# Designing a minibinder against a Siccibacter fimbrial protein

The starting design is a 67-residue minibinder that lays a two-stranded hairpin between two strands of its target, a fimbrial protein from Siccibacter. The target sequence may represent a single domain. All structures and binding effects described here come from computation, and none has been measured.

Target: MFIKKYCVTIGTVFLMLSSAIAYADPVTINVTGNIVASPCTVSGGSNSLTVSLGDIQASTLQTAGAASPKKDFILSFNDCPAGTTSIGIVFNGSQDPDAGKNYYQNNGTAKNVAVALIEKSTGYFKGNGENMTRNVAADKTVTFELQAQAYSVNGGTMPGTVQAAITAEVTYK

Starting design: QEEEKTRKKIKKMMKKQEKKLKKKEKKRKKKKEKGEEEDEYRQYIFILFYNGNIYIYTKNADEILSQ

Computed backbone of the complex, before any changes:
């Protein structure tokens, strides 16, 4: 006597779930930048600094090569951050066509007069393209002592206004 | 009155210089993007001679470019 009753065993169906590993496209994060020396604070920053040259009499500039007295002024830098060790300046402006590379053109009404910018410590003219460099002092300051002067290469200066613009391009190291 | 005339003239002189510097800074920005020039922090000091006085103003390169 044979009992032929089989219990149906629940067969484990092995489903191969292919897990598609979704790799997100690699995001390239490009980190770029430069380590640059930080700026100092320029005294008179957003505020104007005014230095009076005084009146210059045209009679003092009648002879060819005559020059006015030099007038002192400064460019002052303060609160230089750590890591800033020097300041470089390059001067730019319109060269006077008659007086040459040491002199800036007058765009005012006075005739036969040009403007000079001079480094006080050396007497060197800072015409267009000339530079100055100074190291930051222990107190985190830098001072550039400058002089301004009117000059008449041809003489015969006529009264009028003196107008000139000089741009100092400042870099830090 | 004279102070207002002076202020307007100084502003005009500055605008002329800023326009020149903006062109220069745009060129530098292009060179930097090509890797032909290093990045440096730059400031500009305007030394303006007007009617017997010296006026001194400061702007950085970013201020020039944003104008």
């Amino acid at each position: 006597m044979f009992i032929k009753k089989y219990c149906v065993t629940i067969g484990t169906v092995f489903l191969m779930l292919s897990s598609a590993i979704a790799y997100a496209d690699p995001v390239t994060i490009n980190v770029t930048g430069n380590i640059v020396a930080s700026p100092c604070t320029v005294s008179g920053g957003s505020n104007s600094l005014t230095v009076s040259l005084g009146d210059i009499q045209a009679s003092t500039l009648q002879t060819a090569g005559a020059a006015s007295p030099k007038k002192d002024f400064i460019l002052s830098f303060n609160d230089c951050p750590a890591g800033t060790t020097s300041i470089g300046i390059v001067f730019n402006g319109s060269q006077d066509p008659d007086a040459g590379k040491n002199y800036y053109q007058n765009n005012g009404t006075a005739k036969n007069v040009a403007v000079a910018l001079i480094e006080k410590s050396t007497g060197y003219f800072k015409g267009n393209g000339e530079n100055m460099t100074r190291n930051v002092a222990a107190d985190k300051t830098v001072t550039f002592e400058l002089q301004a002067q009117a000059y008449s290469v041809n003489g015969g200066t006529m009264p009028g206004t003196v107008q000139a613009a000089i741009t100092a391009e400042v870099t830090y190291k | 009155q004279e102070e207002e005339k002076t202020r307007k003239k100084i502003k005009k002189m500055m605008k002329k210089q800023e326009k020149k510097l903006k062109k220069k800074e745009k060129k530098r920005k292009k060179k930097k993007e090509k890797g032909e020039e290093e990045d440096e922090y730059r400031q500009y000091i305007f030394i303006l001679f007007y009617n017997g006085n010296i006026y001194i103003y400061t702007k950085n390169a970013d201020e020039i470019l944003s104008q």

The binder's first strand pairs with the target's backbone from Ala164 to Val170, and its second with the stretch from Gly45 to Val51. Binder residues Ile45, Ile47, Phe49, Ile54 and Ile56 point into the hydrophobic groove between them. Above, a long binder helix offers Lys24 and Arg28 to target Glu169.

Each step mutates the working design, the best binder so far. Residues named as contact partners belong to the target.

## The hairpin and its approach loop

Step 1 is D39K+R42K+Y44Q. Binder Asp39 touches target Asn34, Arg42 lies against Glu169 and Thr171, and Tyr44 covers Thr167 and Glu169. Predicted binding is sharply reduced. The variant cannot be placed reliably, so its contacts offer no explanation.

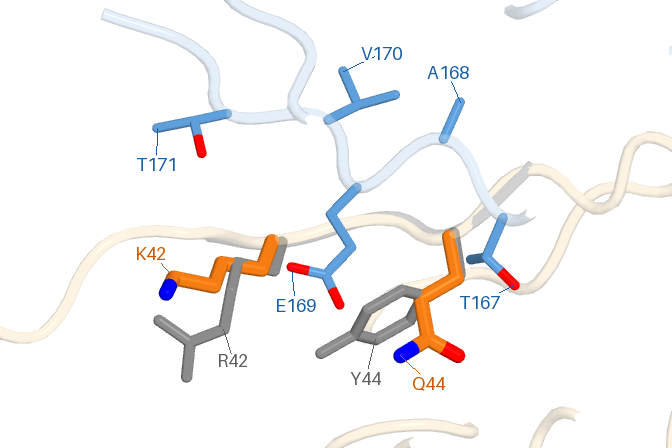
Y44Q and R42K beside target Thr167, Glu169 and Thr171, with old side chains gray, new ones orange and target residues blue. Dashes in these pictures mark polar contacts in a single prediction; the text goes by what most predictions agree on, which may be fewer bonds.

Step 2 tries I47L+G52Y+T58I. Binder Ile47 rests on target Phe73 and Ile166, Gly52 makes a backbone hydrogen bond to Leu53, and Thr58 meets Val42 and Gly45. The result is greatly reduced predicted binding, with no trustworthy pose. Glycine allows backbone angles that tyrosine resists, so the hairpin turn may be strained.

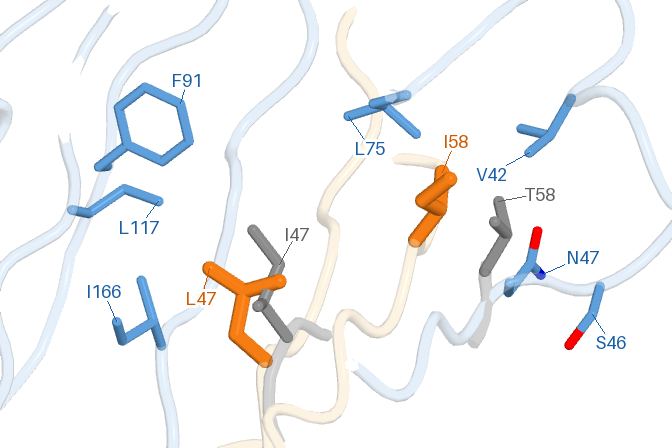
I47L and T58I with target Val42, Phe91, Leu117 and Ile166.

In step 3, L21A+F46H+L48M, binder Leu21 and Phe46 start on target Thr167, and Leu48 on Ala165. Predicted binding is reduced. His46 hydrogen-bonds to Thr167 and Met48 keeps its contact, but Ala21 no longer reaches the target. The new bond may not repay the lost hydrophobic cover.

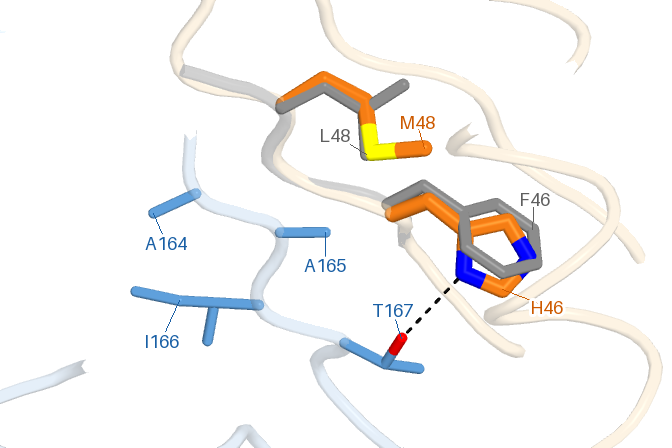
F46H and L48M beside target Ala165 and Thr167.

Step 4 combines Q17A+Q43Y+T58F. Binder Gln17 touches target Ala165, Gln43 hydrogen-bonds to Tyr172 and the Val170 backbone, and Thr58 sits by Val42 and Gly45. Here predicted binding is heavily reduced. Ala17 only grazes the target, and Tyr43 gives up Tyr172. Both new rings touch Val42, perhaps crowding this end of the groove, since binder Ile45 and Ile47 also lose aromatic partners.

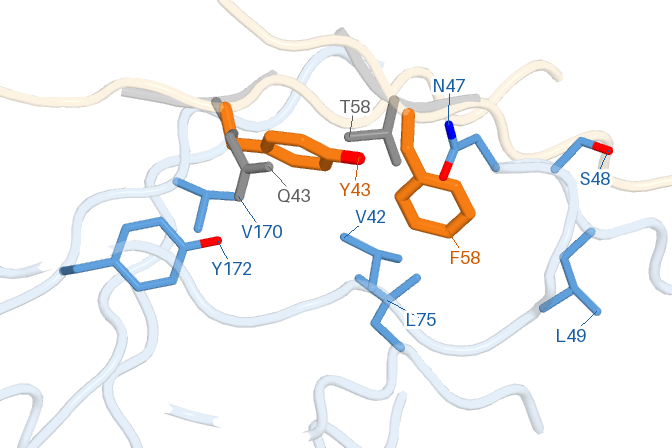
Q43Y and T58F among target Val42, Asn47, Val170 and Tyr172.

## The groove and its rim

Step 5 introduces R42F+F49Y+I54K. Binder Arg42 lies on target Glu169 and Thr171, Phe49 fills a pocket of Leu53, Val115, Ala148, Ala164 and Ile166, and Ile54 contacts Val51, Leu53 and Phe73. Predicted binding is much reduced, and no dependable pose emerges. Burying a hydroxyl and a charge without polar partners is a likely cost.

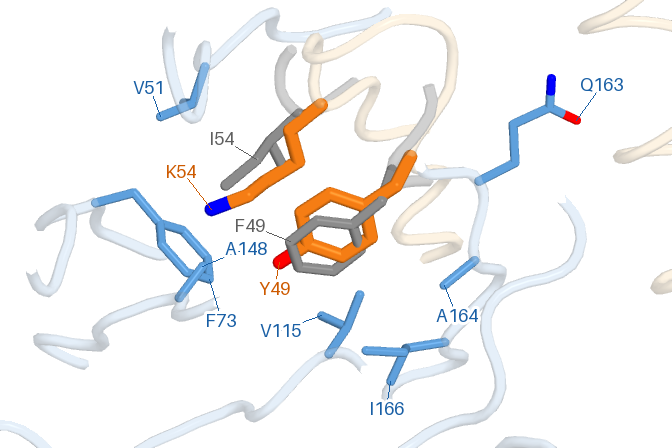
F49Y and I54K with target Val51, Phe73, Val115 and Ile166.

Step 6 is Y41W+Y44L+F49M. Binder Tyr41 touches target Pro39 and Tyr172, Tyr44 covers Thr167 and Glu169, and Phe49 occupies its pocket. The variant has reduced predicted binding. Leu44 keeps both partners, but Trp41 loses Tyr172, and Met49 retains only Val115 and Ala164. Flexible methionine probably fills the pocket less well than a ring.

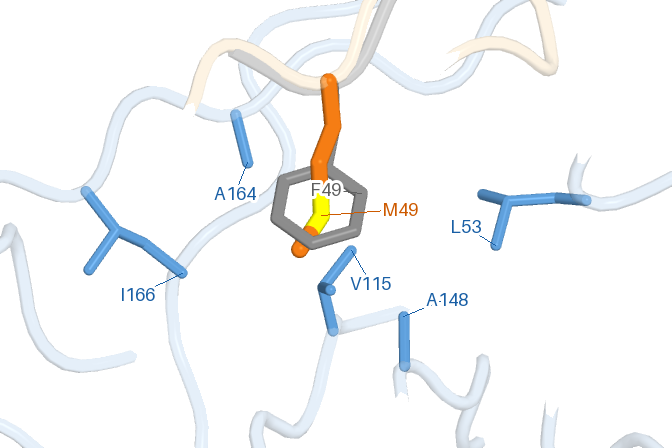
F49M with target Leu53, Val115, Ala148, Ala164 and Ile166.

Step 7 brings Q17E+I47L+I54L. Binder Gln17 touches target Ala165, Ile47 meets Phe73 and Ile166, and Ile54 meets Val51, Leu53 and Phe73. Predicted binding is improved, and all three mutations enter the working design. Glu17 and Leu54 keep the same partners, while Leu47 trades Phe73 for Phe91. Binder Lys9 and Met13 now reach Gln163. Leucine branches farther from the backbone than isoleucine and may fit better, though no single mutation can take the credit.

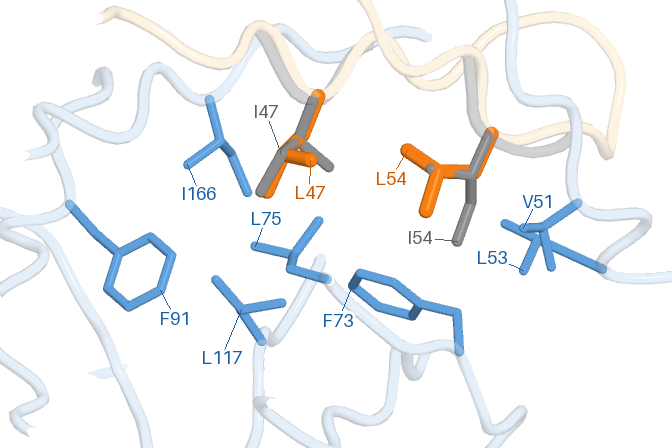
I47L and I54L among target Val51, Phe73, Phe91 and Ile166.

Step 8 makes E17I+R42K+Y50M, where binder Glu17 contacts target Ala165, Arg42 contacts Glu169 and Thr171, and Tyr50 contacts Gln163. This leaves predicted binding reduced. Met50 keeps its partner, but Ile17 hardly reaches the target. Lys42 forms a salt bridge to Glu169 as binder Arg28 loses its own, which suggests the helix sits less securely.

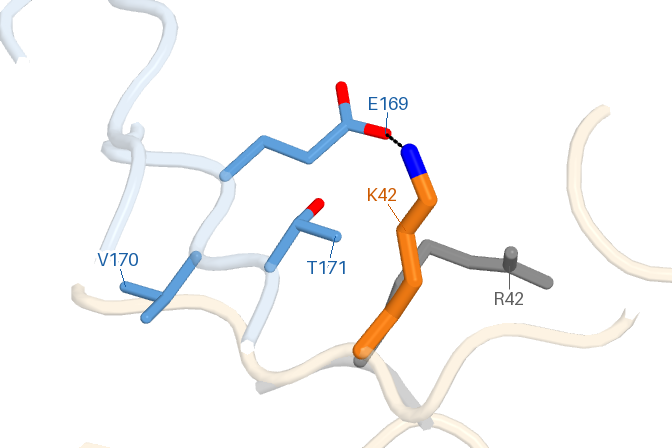
R42K beside target Glu169, Val170 and Thr171.

Step 9, K11E+K29R+S66N, alters binder helix residues with no lasting target contact. Predicted binding is essentially unchanged. The replacements also stay clear of the target, and none is kept.

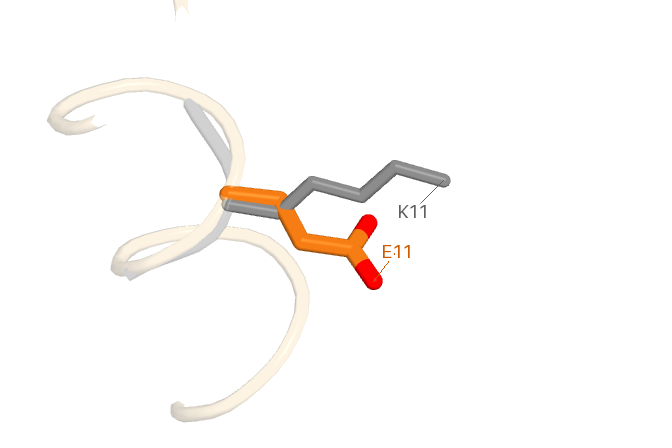
K11E, with no target residue near enough to draw.

## The paired strands

Step 10 tests E40M+L54Y+T58S. Binder Glu40 touches target Thr171, Leu54 nestles against Val51, Leu53 and Phe73, and Thr58 touches Val42. Predicted binding is strongly reduced. Met40 keeps Thr171, but Tyr54 loses Leu53, and Ser58 swaps Val42 for a backbone bond to Gly45. Tyrosine may be too large and polar for the slot at 54.

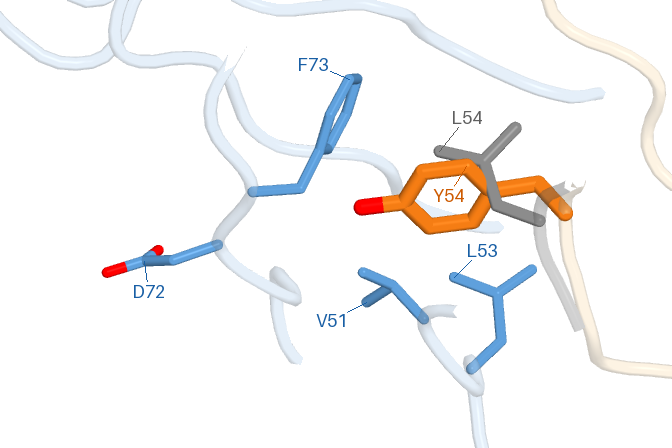
L54Y with target Val51, Leu53, Asp72 and Phe73.

In step 11, F49I+N53A+Y55K, binder Phe49 starts in its pocket, with Asn53 and Tyr55 on target Thr50. A large reduction in predicted binding follows. Ile49 picks up Val162 but misses Ala148 and Ile166, probably leaving the pocket underfilled. Lys55 still touches Thr50, while Ala53 only brushes it.

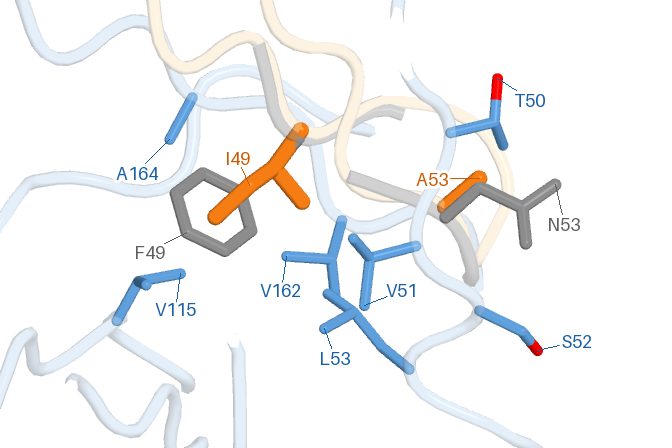
F49I and N53A with target Thr50, Leu53, Val115 and Ala164.

Step 12 is M13E+R42E+Q43L. Binder Met13 touches target Gln163, Arg42 lies on Glu169 and Thr171, and Gln43 bonds to Val170 and Tyr172. Predicted binding is greatly reduced. Glu13 loses contact, Glu42 shifts to Val170 and Tyr172, and Leu43 turns toward Val42 and Phe77, dropping the Tyr172 bond. Repulsion between Glu42 and target Glu169 may help rearrange the loop.

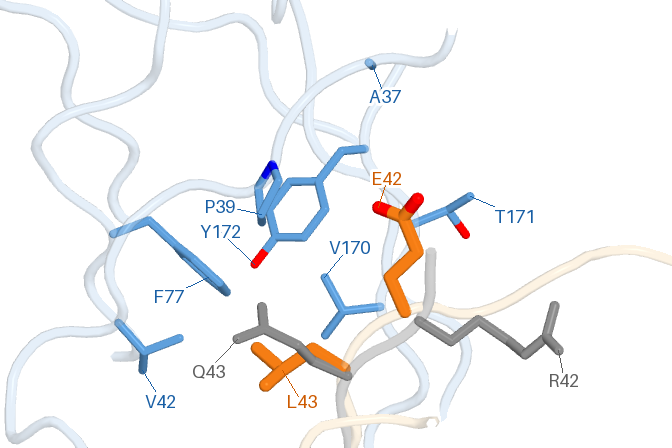
Q43L and R42E among target Val42, Phe77, Val170 and Tyr172.

Step 13 applies F46Q+L47K+I56V. Binder Phe46 skims target Ile166 and Thr167, Leu47 contacts Phe91 and Ile166, and Ile56 contacts Leu49 and Leu75. With these, predicted binding is severely reduced and the pose is unreliable. Lysine's charge in the hydrophobic groove is the likeliest cause.

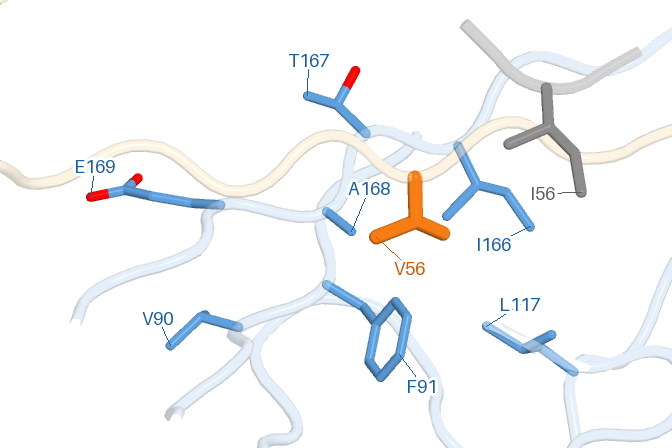
I56V, with the variant laid onto the earlier design's pose, near target Phe91, Leu117 and Ile166.

## The helix and the sheet beneath it

Step 14 combines K24Y+Y41L+F49Y. Binder Lys24 forms a salt bridge with target Glu169, Tyr41 touches Pro39 and Tyr172, and Phe49 fills its pocket. Predicted binding is sharply reduced. Tyr24 cannot keep the salt bridge, and Leu41 loses Tyr172. Tyr49 retains every pocket contact, yet burying its hydroxyl may still be costly.

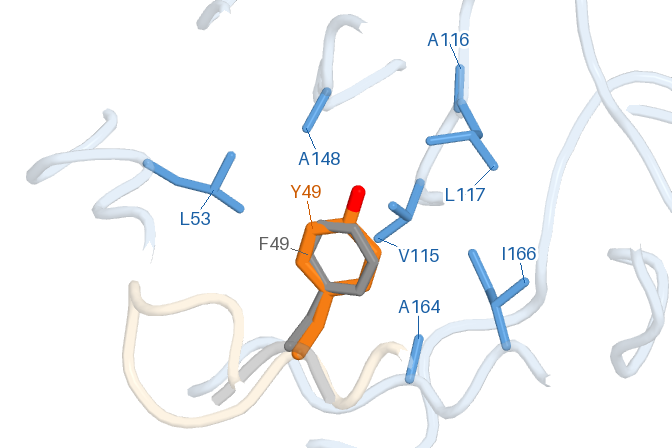
F49Y with target Leu53, Val115, Ala148 and Ile166.

Step 15, K11E+K32I+N60S, changes binder residues that make no steady contact with the target. Predicted binding is improved, so all three join the working design. The new residues also stay off the target, and small shifts around Thr167 do not explain the gain. An effect on the binder's own fold is possible.

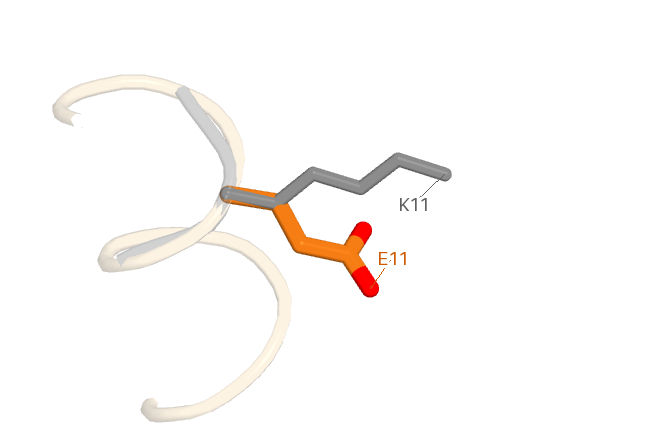
K11E, shown without target residues because none is close.

Step 16 makes the reversions E17Q+L54I+S60N. Binder Glu17 touches target Ala165 and Thr167, Leu54 meets Val51, Leu53 and Phe73, and Ser60 has no partner. The outcome is reduced predicted binding. Ile54 keeps its contacts, but Gln17 loses Thr167 and binder Arg28 loses its salt bridge, hinting at a shifted helix.

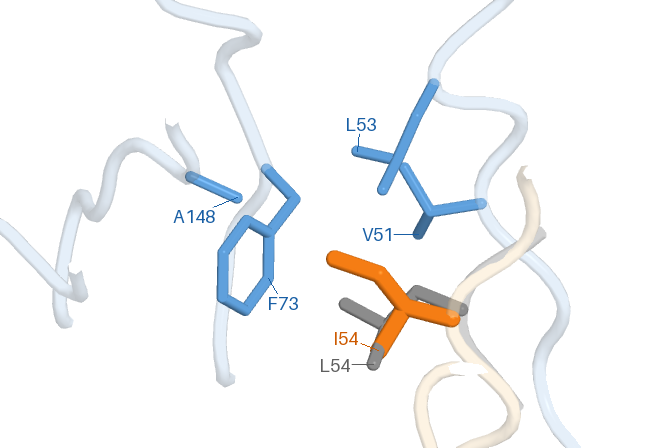
L54I with target Val51, Leu53, Phe73 and Ala148.

Step 17 tries E40V+Y44D+N53Q. Binder Glu40 rests on target Thr171, Tyr44 on Glu169, and Asn53 on Thr50. Predicted binding is heavily reduced. Val40 keeps its contact and Gln53 adds Ser52, but Asp44 moves to Thr167, and binder Arg28 and Arg42 both leave Glu169. A new negative charge beside that glutamate probably disturbs the cluster.

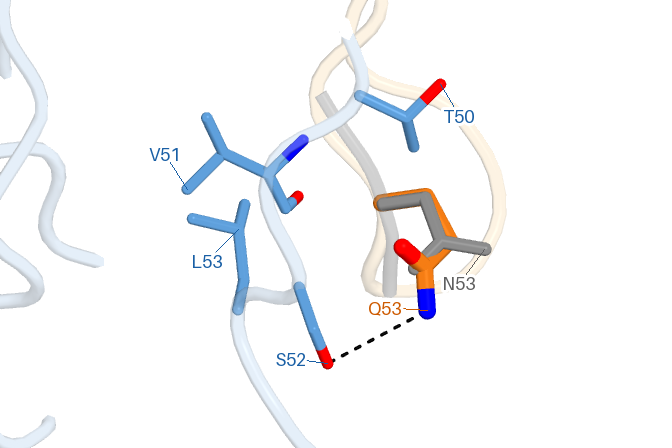
N53Q beside target Thr50, Val51 and Ser52.

Step 18 is E17Q+L47I+T58V. Binder Glu17 touches target Ala165 and Thr167, Leu47 now reaches Phe73, Leu117 and Ile166, and Thr58 touches Val42. Predicted binding is reduced. Val58 keeps its partner, but Ile47 retains only Ile166, suggesting a poorer fit. As in step 16, Gln17 loses Thr167 and the Arg28 salt bridge disappears, so the helix may share the blame.

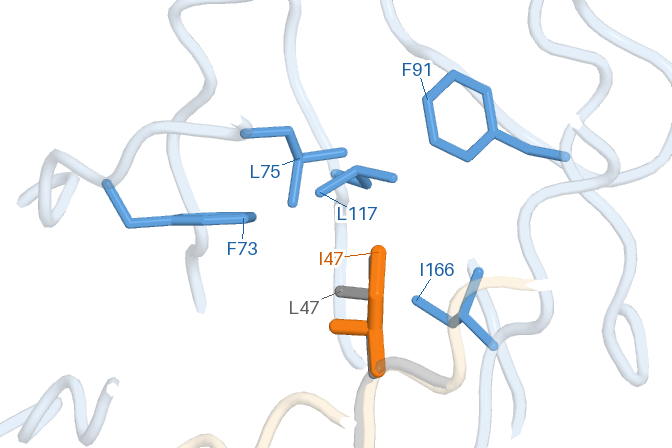
L47I with target Phe73, Leu117 and Ile166.

## What the target wants

The best design comes from step 15. It carries K11E+Q17E+K32I+I47L+I54L+N60S, has improved predicted binding over the start, and is modelled with a confident interface.

Final design: QEEEKTRKKIEKMMKKEEKKLKKKEKKRKKKIEKGEEEDEYRQYIFLLFYNGNLYIYTKSADEILSQ

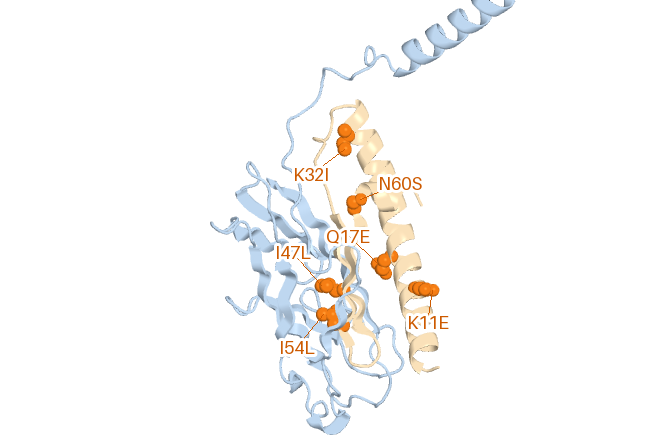
The final complex, with the target pale blue, the binder pale orange and side chains that differ from the start as orange spheres.

Because mutations come in groups, preferences at single positions are inferences. The predictions favor a hairpin that pairs with both target strands and fills the groove with hydrophobic side chains: binder Phe49 in the Val115 pocket, leucines at 47 and 54, and isoleucines at 45 (never varied) and 56. Gly52 appears to suit the turn.

At the rim, they favor binder Lys24, Arg28, Arg42 and Tyr44 around target Glu169, Tyr41 and Gln43 against Tyr172, and Glu17 over Ala165 and Thr167. They disfavor charges or hydroxyls in the groove, smaller residues at binder position 49, acidic residues beside target Glu169, and bulky rings at binder positions 43 and 58.